The target is a histidine phosphatase family protein from Bacillales: MKKLYCIRHCSAEGQHPDAALTADGEKQALDLFLYMKELEIDVIISSPYVRAKQTVRHLAESKKLKIEVDARLGERRLAGTDLPDWLEHLKRSFEDEHAVLPGGESSYEASKRALSLVDDLLQRKENHIALVTHGNLLALLLKAFDPSAGFHTWQALTNPDVYEIDLTEKRVRRLWA

The starting binder is an antibody Fv: VH: EVQLVQSGAEVKKPGASVKVSCKASGYTFTDYDIYWVRQAPGQGLEWIGEIEFDQDDANFNEKFKSRATLTVDTSTSTAYLELSSLRSEDTAVYYCARGYNLYYWGQGTLVTVSS VL: DIQMTQSPSSLSASVGDRVTITCKASQNIYGWLAWFQQKPGKAPKGLIYSTSNLQSGVPSRFSGSGSGTDFTLTISSLQPEDFATYYCQQHNNNYLTFGQGTKVEIK

In silico complex, binder last:
Amino acid sequence: MKKLYCIRHCSAEGQHPDAALTADGEKQALDLFLYMKELEIDVIISSPYVRAKQTVRHLAESKKLKIEVDARLGERRLAGTDLPDWLEHLKRSFEDEHAVLPGGESSYEASKRALSLVDDLLQRKENHIALVTHGNLLALLLKAFDPSAGFHTWQALTNPDVYEIDLTEKRVRRLWA
Amino acid sequence: EVQLVQSGAEVKKPGASVKVSCKASGYTFTDYDIYWVRQAPGQGLEWIGEIEFDQDDANFNEKFKSRATLTVDTSTSTAYLELSSLRSEDTAVYYCARGYNLYYWGQGTLVTVSS
Amino acid sequence: DIQMTQSPSSLSASVGDRVTITCKASQNIYGWLAWFQQKPGKAPKGLIYSTSNLQSGVPSRFSGSGSGTDFTLTISSLQPEDFATYYCQQHNNNYLTFGQGTKVEIK
Repeated sequence: MKKLYCIRHCSAEGQHPDAALTADGEKQALDLFLYMKELEIDVIISSPYVRAKQTVRHLAESKKLKIEVDARLGERRLAGTDLPDWLEHLKRSFEDEHAVLPGGESSYEASKRALSLVDDLLQRKENHIALVTHGNLLALLLKAFDPSAGFHTWQALTNPDVYEIDLTEKRVRRLWA
Repeated sequence: EVQLVQSGAEVKKPGASVKVSCKASGYTFTDYDIYWVRQAPGQGLEWIGEIEFDQDDANFNEKFKSRATLTVDTSTSTAYLELSSLRSEDTAVYYCARGYNLYYWGQGTLVTVSS
Repeated sequence: DIQMTQSPSSLSASVGDRVTITCKASQNIYGWLAWFQQKPGKAPKGLIYSTSNLQSGVPSRFSGSGSGTDFTLTISSLQPEDFATYYCQQHNNNYLTFGQGTKVEIK
């Protein structure tokens, strides 16, 4: 019965929380709205990052829904500083969920906060929930319901991307093509 | 470059209202929420409220909810804070700021409430 | 409603000292903790966002750490220009709160 539509934000100018969508990202947000306008959506909950909120602006306006903000949907922090070998560290974090770099959070910690939000949503009345988040966190959320998800899932994500999680059947499927 | 330029200092009597402006430049005004924060002399920072452009809605610190009004004029890229029923303890510097973590700040507007 | 408690309220230190300021939230804020510096007569200036990320142009002697409810700002070697009041700030969902501030004075 209860379903999550998990959305990775559209193409963005950068990684800072205030980084906006690119011009291409704005076009992608319109395409996302056109795709999702036919879906039943009862509530929209977004990462606080500007690019995440912008991704669903058209959908929210069309559905006459407020974009609720939840800090648990923020991107997983890999490290406190930029790393030239960040991709290898990211891959390793899917293999060892407790691996953590200075200034960052582990995949375990990020998964735990995302699942804490899911636990709260099970208590809400809304049955069709759109969640807007980021690539690393989305892959970790999907992995909680599909054990085969991992680094390859993250690699295959696009901007935007949409996955459905059926919380009753604990089934994951990709909706975006 | 992002700039937030506020209106000049105000002197008001108790019971009056004040309207502080915050003119934004250097970015797409409607892409970012505007936050209002004040600081009484010798005191810390106190959040007043925010206006969310995407939802045409405002959130307030409960302390100010009955007396504060937040508005915007998108044609001039200007945000406004109006505070009514002023008291002497409302004497403070009033700041506007942009972004979820208040990355950009206006220069501040001193509002003095004295009889 | 999330309360932010800074410690200490003030401190005196010498140039070159390591300075540590703590901030405790009344509930989990999921790393949405920022640090600000304010000098007299000036607007606050952002130092750190998201617990540990330095804002552009902020010297590397500043660092942030923490998780859950407990957070720390560290200045590894205090400089004369670091005289200021420091505030932590959380923005978890619909409410924004500041700590009461920590004044750093040169001894």

Numbering is sequential along each chain. Binder residues carry a VH or VL label, and unlabelled residues belong to the target. All structures and binding changes here are computational predictions, not observations.

The site combines helices and loops. In the starting complex, VH Asp31, VH Asp33 and VH Asp57 form salt bridges with Arg57, Lys53 and Lys66, respectively. Aromatic side chains cover much of the rest: VH Tyr32 lies against Asp18 and Val50, VH Tyr100 against Pro48, and VL Tyr49 against His16 and Pro17. VL Trp32 spans Pro48, Tyr49 and Ala71, while VL Tyr30 meets Arg72 and Arg113.

## Round 1: VH 55

VH Gln55Asn, in CDR-H2, is predicted to leave binding about the same. The shorter amide gives up glutamine's contact with Lys66 and Ile67, suggesting that this contact contributes little here. The starting design remains the running best.

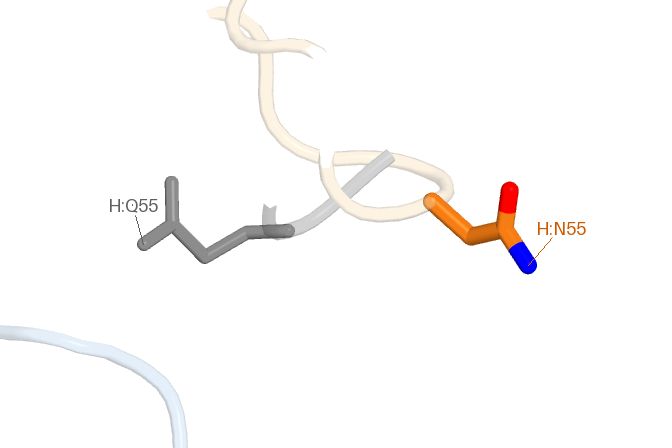
VH Gln55Asn is overlaid on the new pose, old side chain gray and new orange, with no target residue (blue in close-ups) near enough to draw. These views use one predicted model apiece and draw its polar contacts as dashes; the text follows the consensus of the predictions, so the two can differ.

## Round 2: VH 54 and VL 49

VH Asp54Trp with VL Tyr49Arg is predicted to diminish binding sharply. The tryptophan covers Arg57, Ala60, Glu61 and Ile67, where aspartate only grazed Arg57. The framework arginine keeps tyrosine's partners and adds a hydrogen bond to His16. However, VH Asp31 loses its Arg57 salt bridge and VL Gln55 its His16 bond, so the new contacts may displace better ones. Neither replacement is kept.

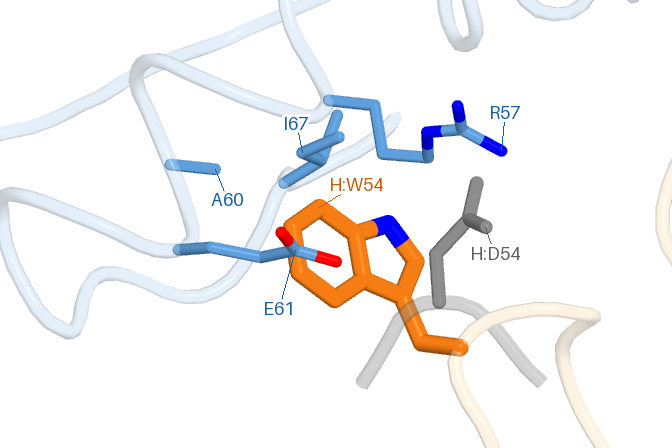
VH Asp54Trp is shown with Arg57, Ala60, Glu61 and Ile67.

## Round 3: VH 98 and VL 52

Together, VH Arg98His and VL Ser52Arg are predicted to destabilize the complex, and both are dropped. The histidine loses a faint contact with Asp18, while the CDR-L2 arginine touches Gly103 without serine's hydrogen bond to its backbone. Salt bridges to Arg57 and Lys66 also disappear, and these polar losses plausibly outweigh the contacts gained elsewhere.

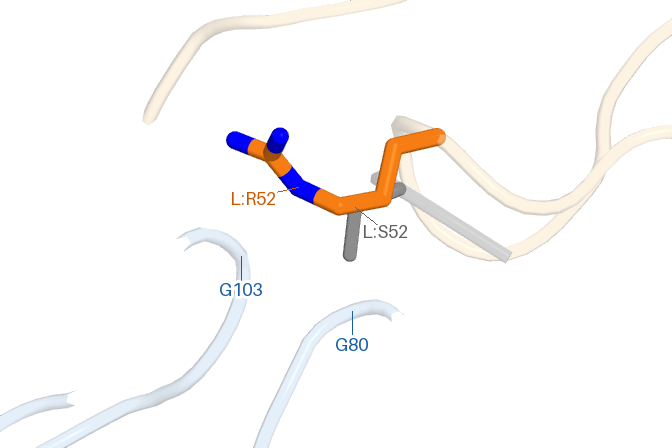
VL Ser52Arg is shown with Gly80 and Gly103.

## Round 4: VH 33 and VH 100

Pairing VH Asp33Phe with VH Tyr100Pro is predicted to destabilize the complex severely. Phenylalanine cannot replace the salt bridge to Lys53 and hardly reaches that residue. Proline meets Val50 instead of Pro48 and may constrain CDR-H3. The Lys66 salt bridge goes too, making lost charge pairing a likely contributor. The pair is discarded.

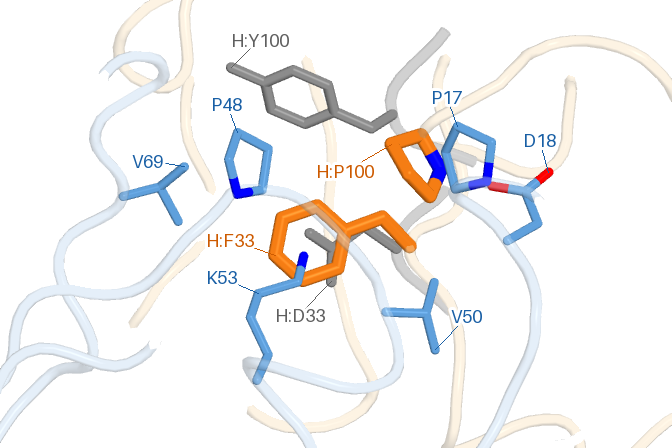
VH Tyr100Pro and VH Asp33Phe appear with Pro48, Val50, Lys53 and nearby residues.

## Round 5: VL 53 and VL 92

VL Asn53Ser with VL Asn92Phe is predicted to boost binding, and both enter the running best. In CDR-L3, asparagine only brushed Ala71, whereas phenylalanine rests against Ala71 and Arg72. A flat ring suits alanine's methyl group and arginine's long side chain. The serine stays peripheral, near Gly80, and VH Arg98 gains a salt bridge with Asp18. The ring is a plausible cause, although this round does not isolate it.

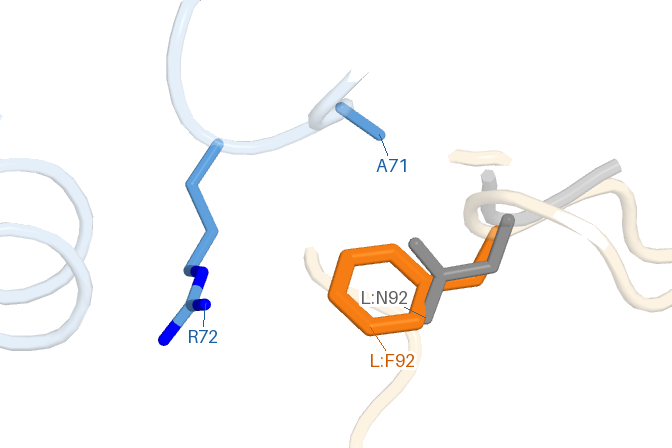
VL Asn92Phe is shown with Ala71 and Arg72.

## Round 6: VL 32

VL Trp32Tyr, in CDR-L1, is predicted to stabilize the complex and is carried forward. Tyrosine releases Pro48 and Tyr49 but preserves both the packing and the backbone hydrogen bond at Ala71. New hydrogen bonds link VH Tyr100 to Asp18, VL Tyr30 to Arg77 and VL Asn94 to Val69, although the VH Arg98 salt bridge and some packing are lost. The smaller ring may let neighbouring loops settle more favorably.

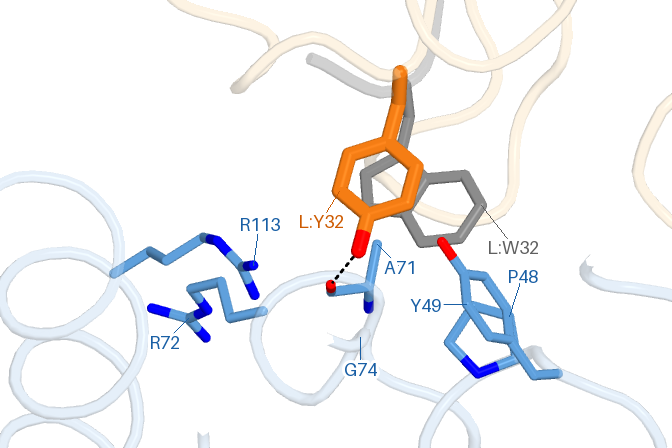
VL Trp32Tyr appears with Pro48, Tyr49, Ala71 and nearby residues.

## Round 7: VH 52 and VH 57

Predicted binding holds about level with VH Glu52Met and VH Asp57Glu, so the running best stands. Neither side chain at VH 52 holds a lasting contact. The longer acid at VH 57 loses the Lys66 salt bridge, while VH Asp54 gains one with Lys53, perhaps in compensation.

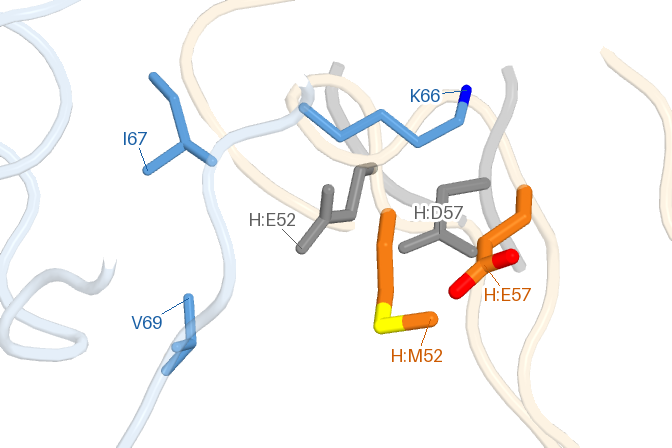
VH Asp57Glu and VH Glu52Met appear with Lys66, Ile67 and Val69.

## Round 8: VL 49 and VL 92

VL Tyr49Pro plus VL Phe92Tyr is predicted to diminish binding greatly and is set aside. The new tyrosine keeps phenylalanine's contacts and adds a hydrogen bond to Arg72. Proline, however, abandons His16 and Pro17, and VL Gln55 also lets go of His16. Uncovering that target loop seems the likelier source of harm.

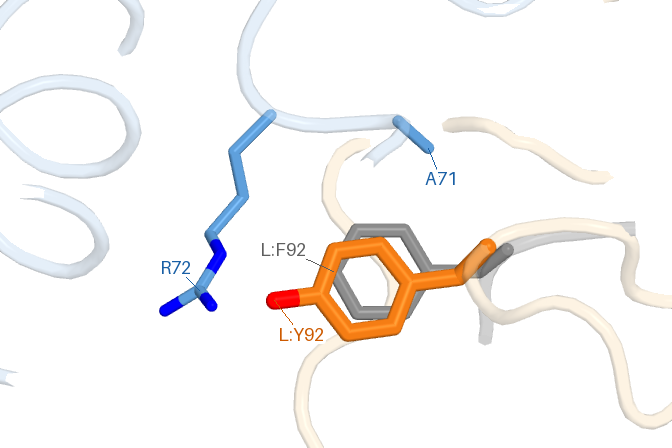
VL Phe92Tyr is shown with Ala71 and Arg72.

## Round 9: VL 94

On its own, VL Asn94Asp is predicted to destabilize the complex, so asparagine stays. The hydrogen bond to the Val69 backbone vanishes. Asparagine's amide can donate to a backbone carbonyl and aspartate's carboxylate cannot, which may explain the decline despite some packing regained elsewhere.

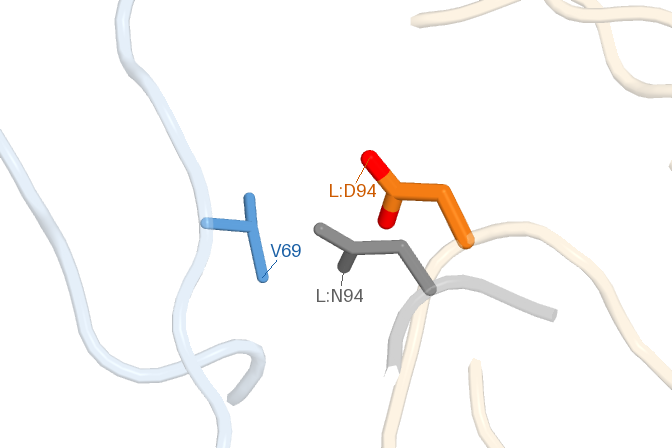
VL Asn94Asp is shown with Val69.

## Round 10: VH 52 and VL 92

Combining VH Glu52Asp with VL Phe92Asn is predicted to diminish binding steeply, and neither is retained. The aspartate gains only a glancing contact with Lys53. The asparagine surrenders the ring's packing against Ala71 and Arg72, and VL Asn94 loses its Val69 bond. This agrees with round 5 in suggesting that the ring matters, though again two positions change.

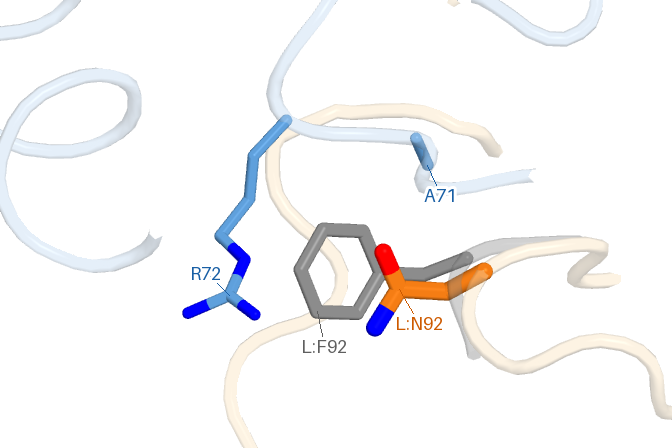
VL Phe92Asn is shown with Ala71 and Arg72.

## Round 11: VL 49 and VL 52

VL Tyr49Gln with VL Ser52Asp is predicted to destabilize the complex greatly and is not adopted. It removes the ring covering His16 and Pro17 and the serine bonded to the Gly103 backbone. The variant's modelled placement is too uncertain for new contacts to explain the result.

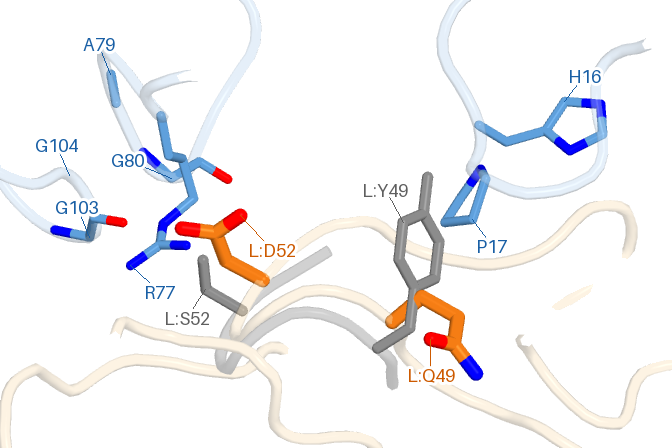
VL Ser52Asp and VL Tyr49Gln appear with His16, Pro17, Gly103 and nearby residues.

## Round 12: VH 31 and VH 100

VH Asp31Gly and VH Tyr100Asn together are predicted to diminish binding, leaving the running best unchanged. Glycine forfeits the Arg57 salt bridge and a hydrogen bond to Gln54. Asparagine exchanges ring packing on Pro48 for additional hydrogen bonds to Asp18 and the Pro48 backbone. These apparently fail to offset the losses, which include the bond between VL Gln55 and His16.

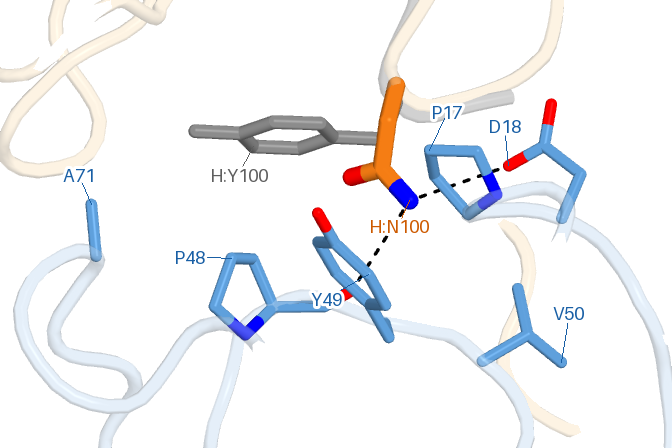
VH Tyr100Asn appears with Asp18, Pro48 and nearby residues.

## Round 13: VH 55 and VH 101

VH Gln55Asn with VH Asn101Thr is predicted to boost binding, and both join the running best. VH Gln55 has no stable contact by this stage, whereas asparagine lies against Lys66 and Ile67 and hydrogen-bonds to both. In CDR-H3, threonine turns a marginal approach into packing against His16 and Pro17 and hydrogen bonds to Asp18. Its methyl and hydroxyl groups seem well matched to that mixed surface. The neutral round 1 points toward threonine, but the background has since changed, so both may contribute.

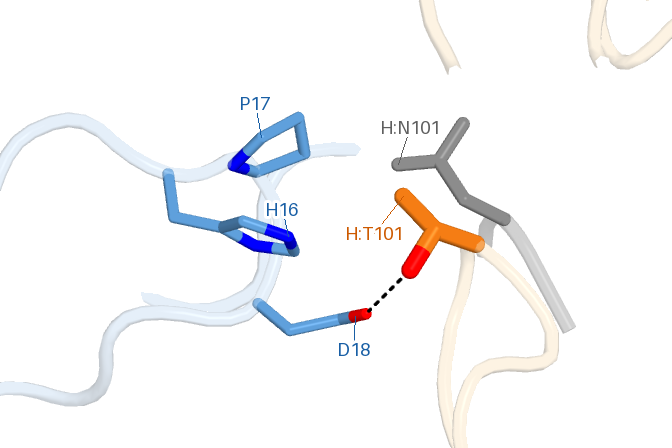
VH Asn101Thr is shown with His16, Pro17 and Asp18.

## Round 14: VL 53

VL Ser53Tyr makes little difference to predicted stability, and serine stays. Where serine skims Gly80, tyrosine leans on Arg77 and hydrogen-bonds to the Ala79 backbone. The contacts do not explain why this brings no gain.

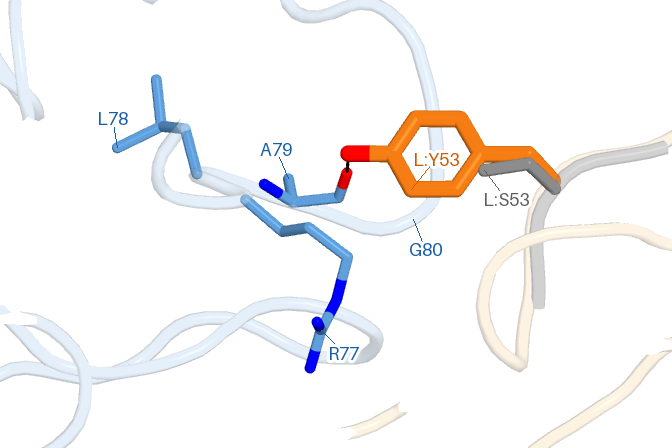
VL Ser53Tyr is shown with Arg77, Leu78, Ala79 and Gly80.

## Round 15: VL 30 and VL 52

VL Tyr30Lys alongside VL Ser52Ile is predicted to destabilize the complex, and both are dropped. Lysine loses Arg72 and Arg77 and scarcely reaches Arg113, perhaps because its positive charge is unwelcome among arginines. Isoleucine contacts Gly80 and Gly103 but lacks serine's hydrogen bond. Either loss could matter.

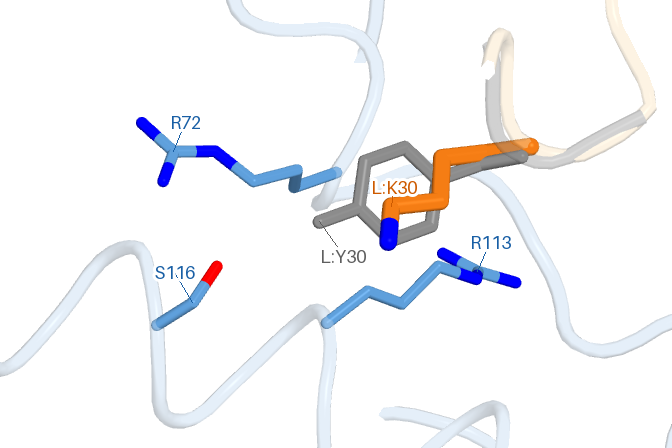
VL Tyr30Lys is shown with Arg72, Arg113 and Ser116.

## Round 16: VH 57 and VL 30

VH Asp57Pro with VL Tyr30Lys is predicted to diminish binding sharply and is discarded. Lysine retains only Arg113, and proline touches Lys66 without pairing with its charge. VH Asn55 loses its Lys66 packing and Ile67 bond, and VH Asp31 its salt bridge. Disruption of CDR-H2 may explain why the decline exceeds that of round 15.

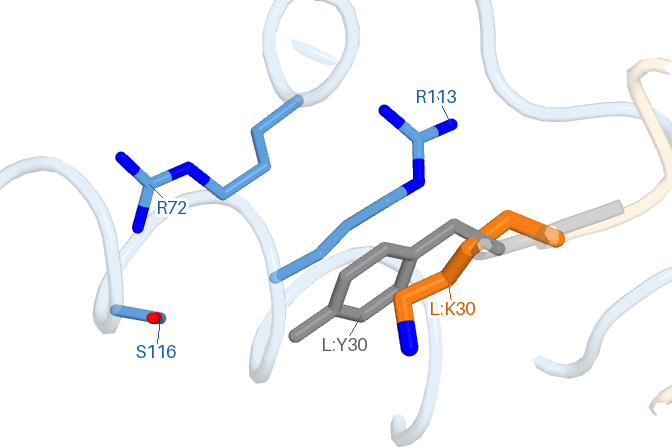
VL Tyr30Lys appears in this variant with Arg72, Arg113 and Ser116.

## The resulting design

The overall best comes from round 13: VH: EVQLVQSGAEVKKPGASVKVSCKASGYTFTDYDIYWVRQAPGQGLEWIGEIEFDNDDANFNEKFKSRATLTVDTSTSTAYLELSSLRSEDTAVYYCARGYTLYYWGQGTLVTVSS VL: DIQMTQSPSSLSASVGDRVTITCKASQNIYGYLAWFQQKPGKAPKGLIYSTSSLQSGVPSRFSGSGSGTDFTLTISSLQPEDFATYYCQQHFNNYLTFGQGTKVEIK

It carries VH Gln55Asn, VH Asn101Thr, VL Trp32Tyr, VL Asn53Ser and VL Asn92Phe. Together they are predicted to boost binding greatly over the start, with a confidently modelled interface.

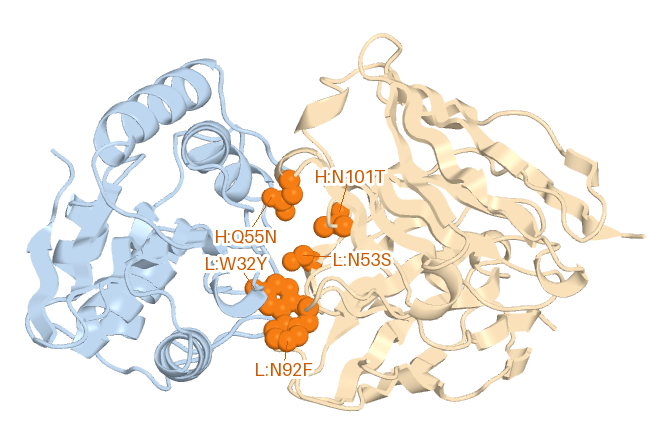
The final complex shows the target in pale blue, the binder in pale orange and side chains that differ from the start as orange spheres.

## What the target wants

The predictions favor aspartates facing the target's basic patch: VH 31 and VH 54 at Arg57, VH 33 at Lys53, and VH 57 at Lys66, although the last bridge appears replaceable. VH Asn55 adds hydrogen bonds beside them. Around His16, Pro17 and Asp18, they favor packing combined with hydrogen bonding, supplied by VH Tyr32, VH Tyr100, VH Thr101, VL Tyr49 and VL Gln55.

Near Ala71, Arg72 and Arg113, the preference is for rings: VL Tyr30, VL Phe92, and tyrosine over tryptophan at VL 32. VL Ser52 offers a small hydroxyl-bearing side chain to the Gly103 backbone, while VL 53 tolerates serine or tyrosine.

The predictions argue directly against aspartate at VL 94. With less certainty, because the replacements come in pairs, they also disfavor removing the acids at VH 31 and VH 33, adding bulk at VH 54, placing positive charge at VL 30, VL 49 or VL 52, and putting proline at VH 57, VH 100 or VL 49.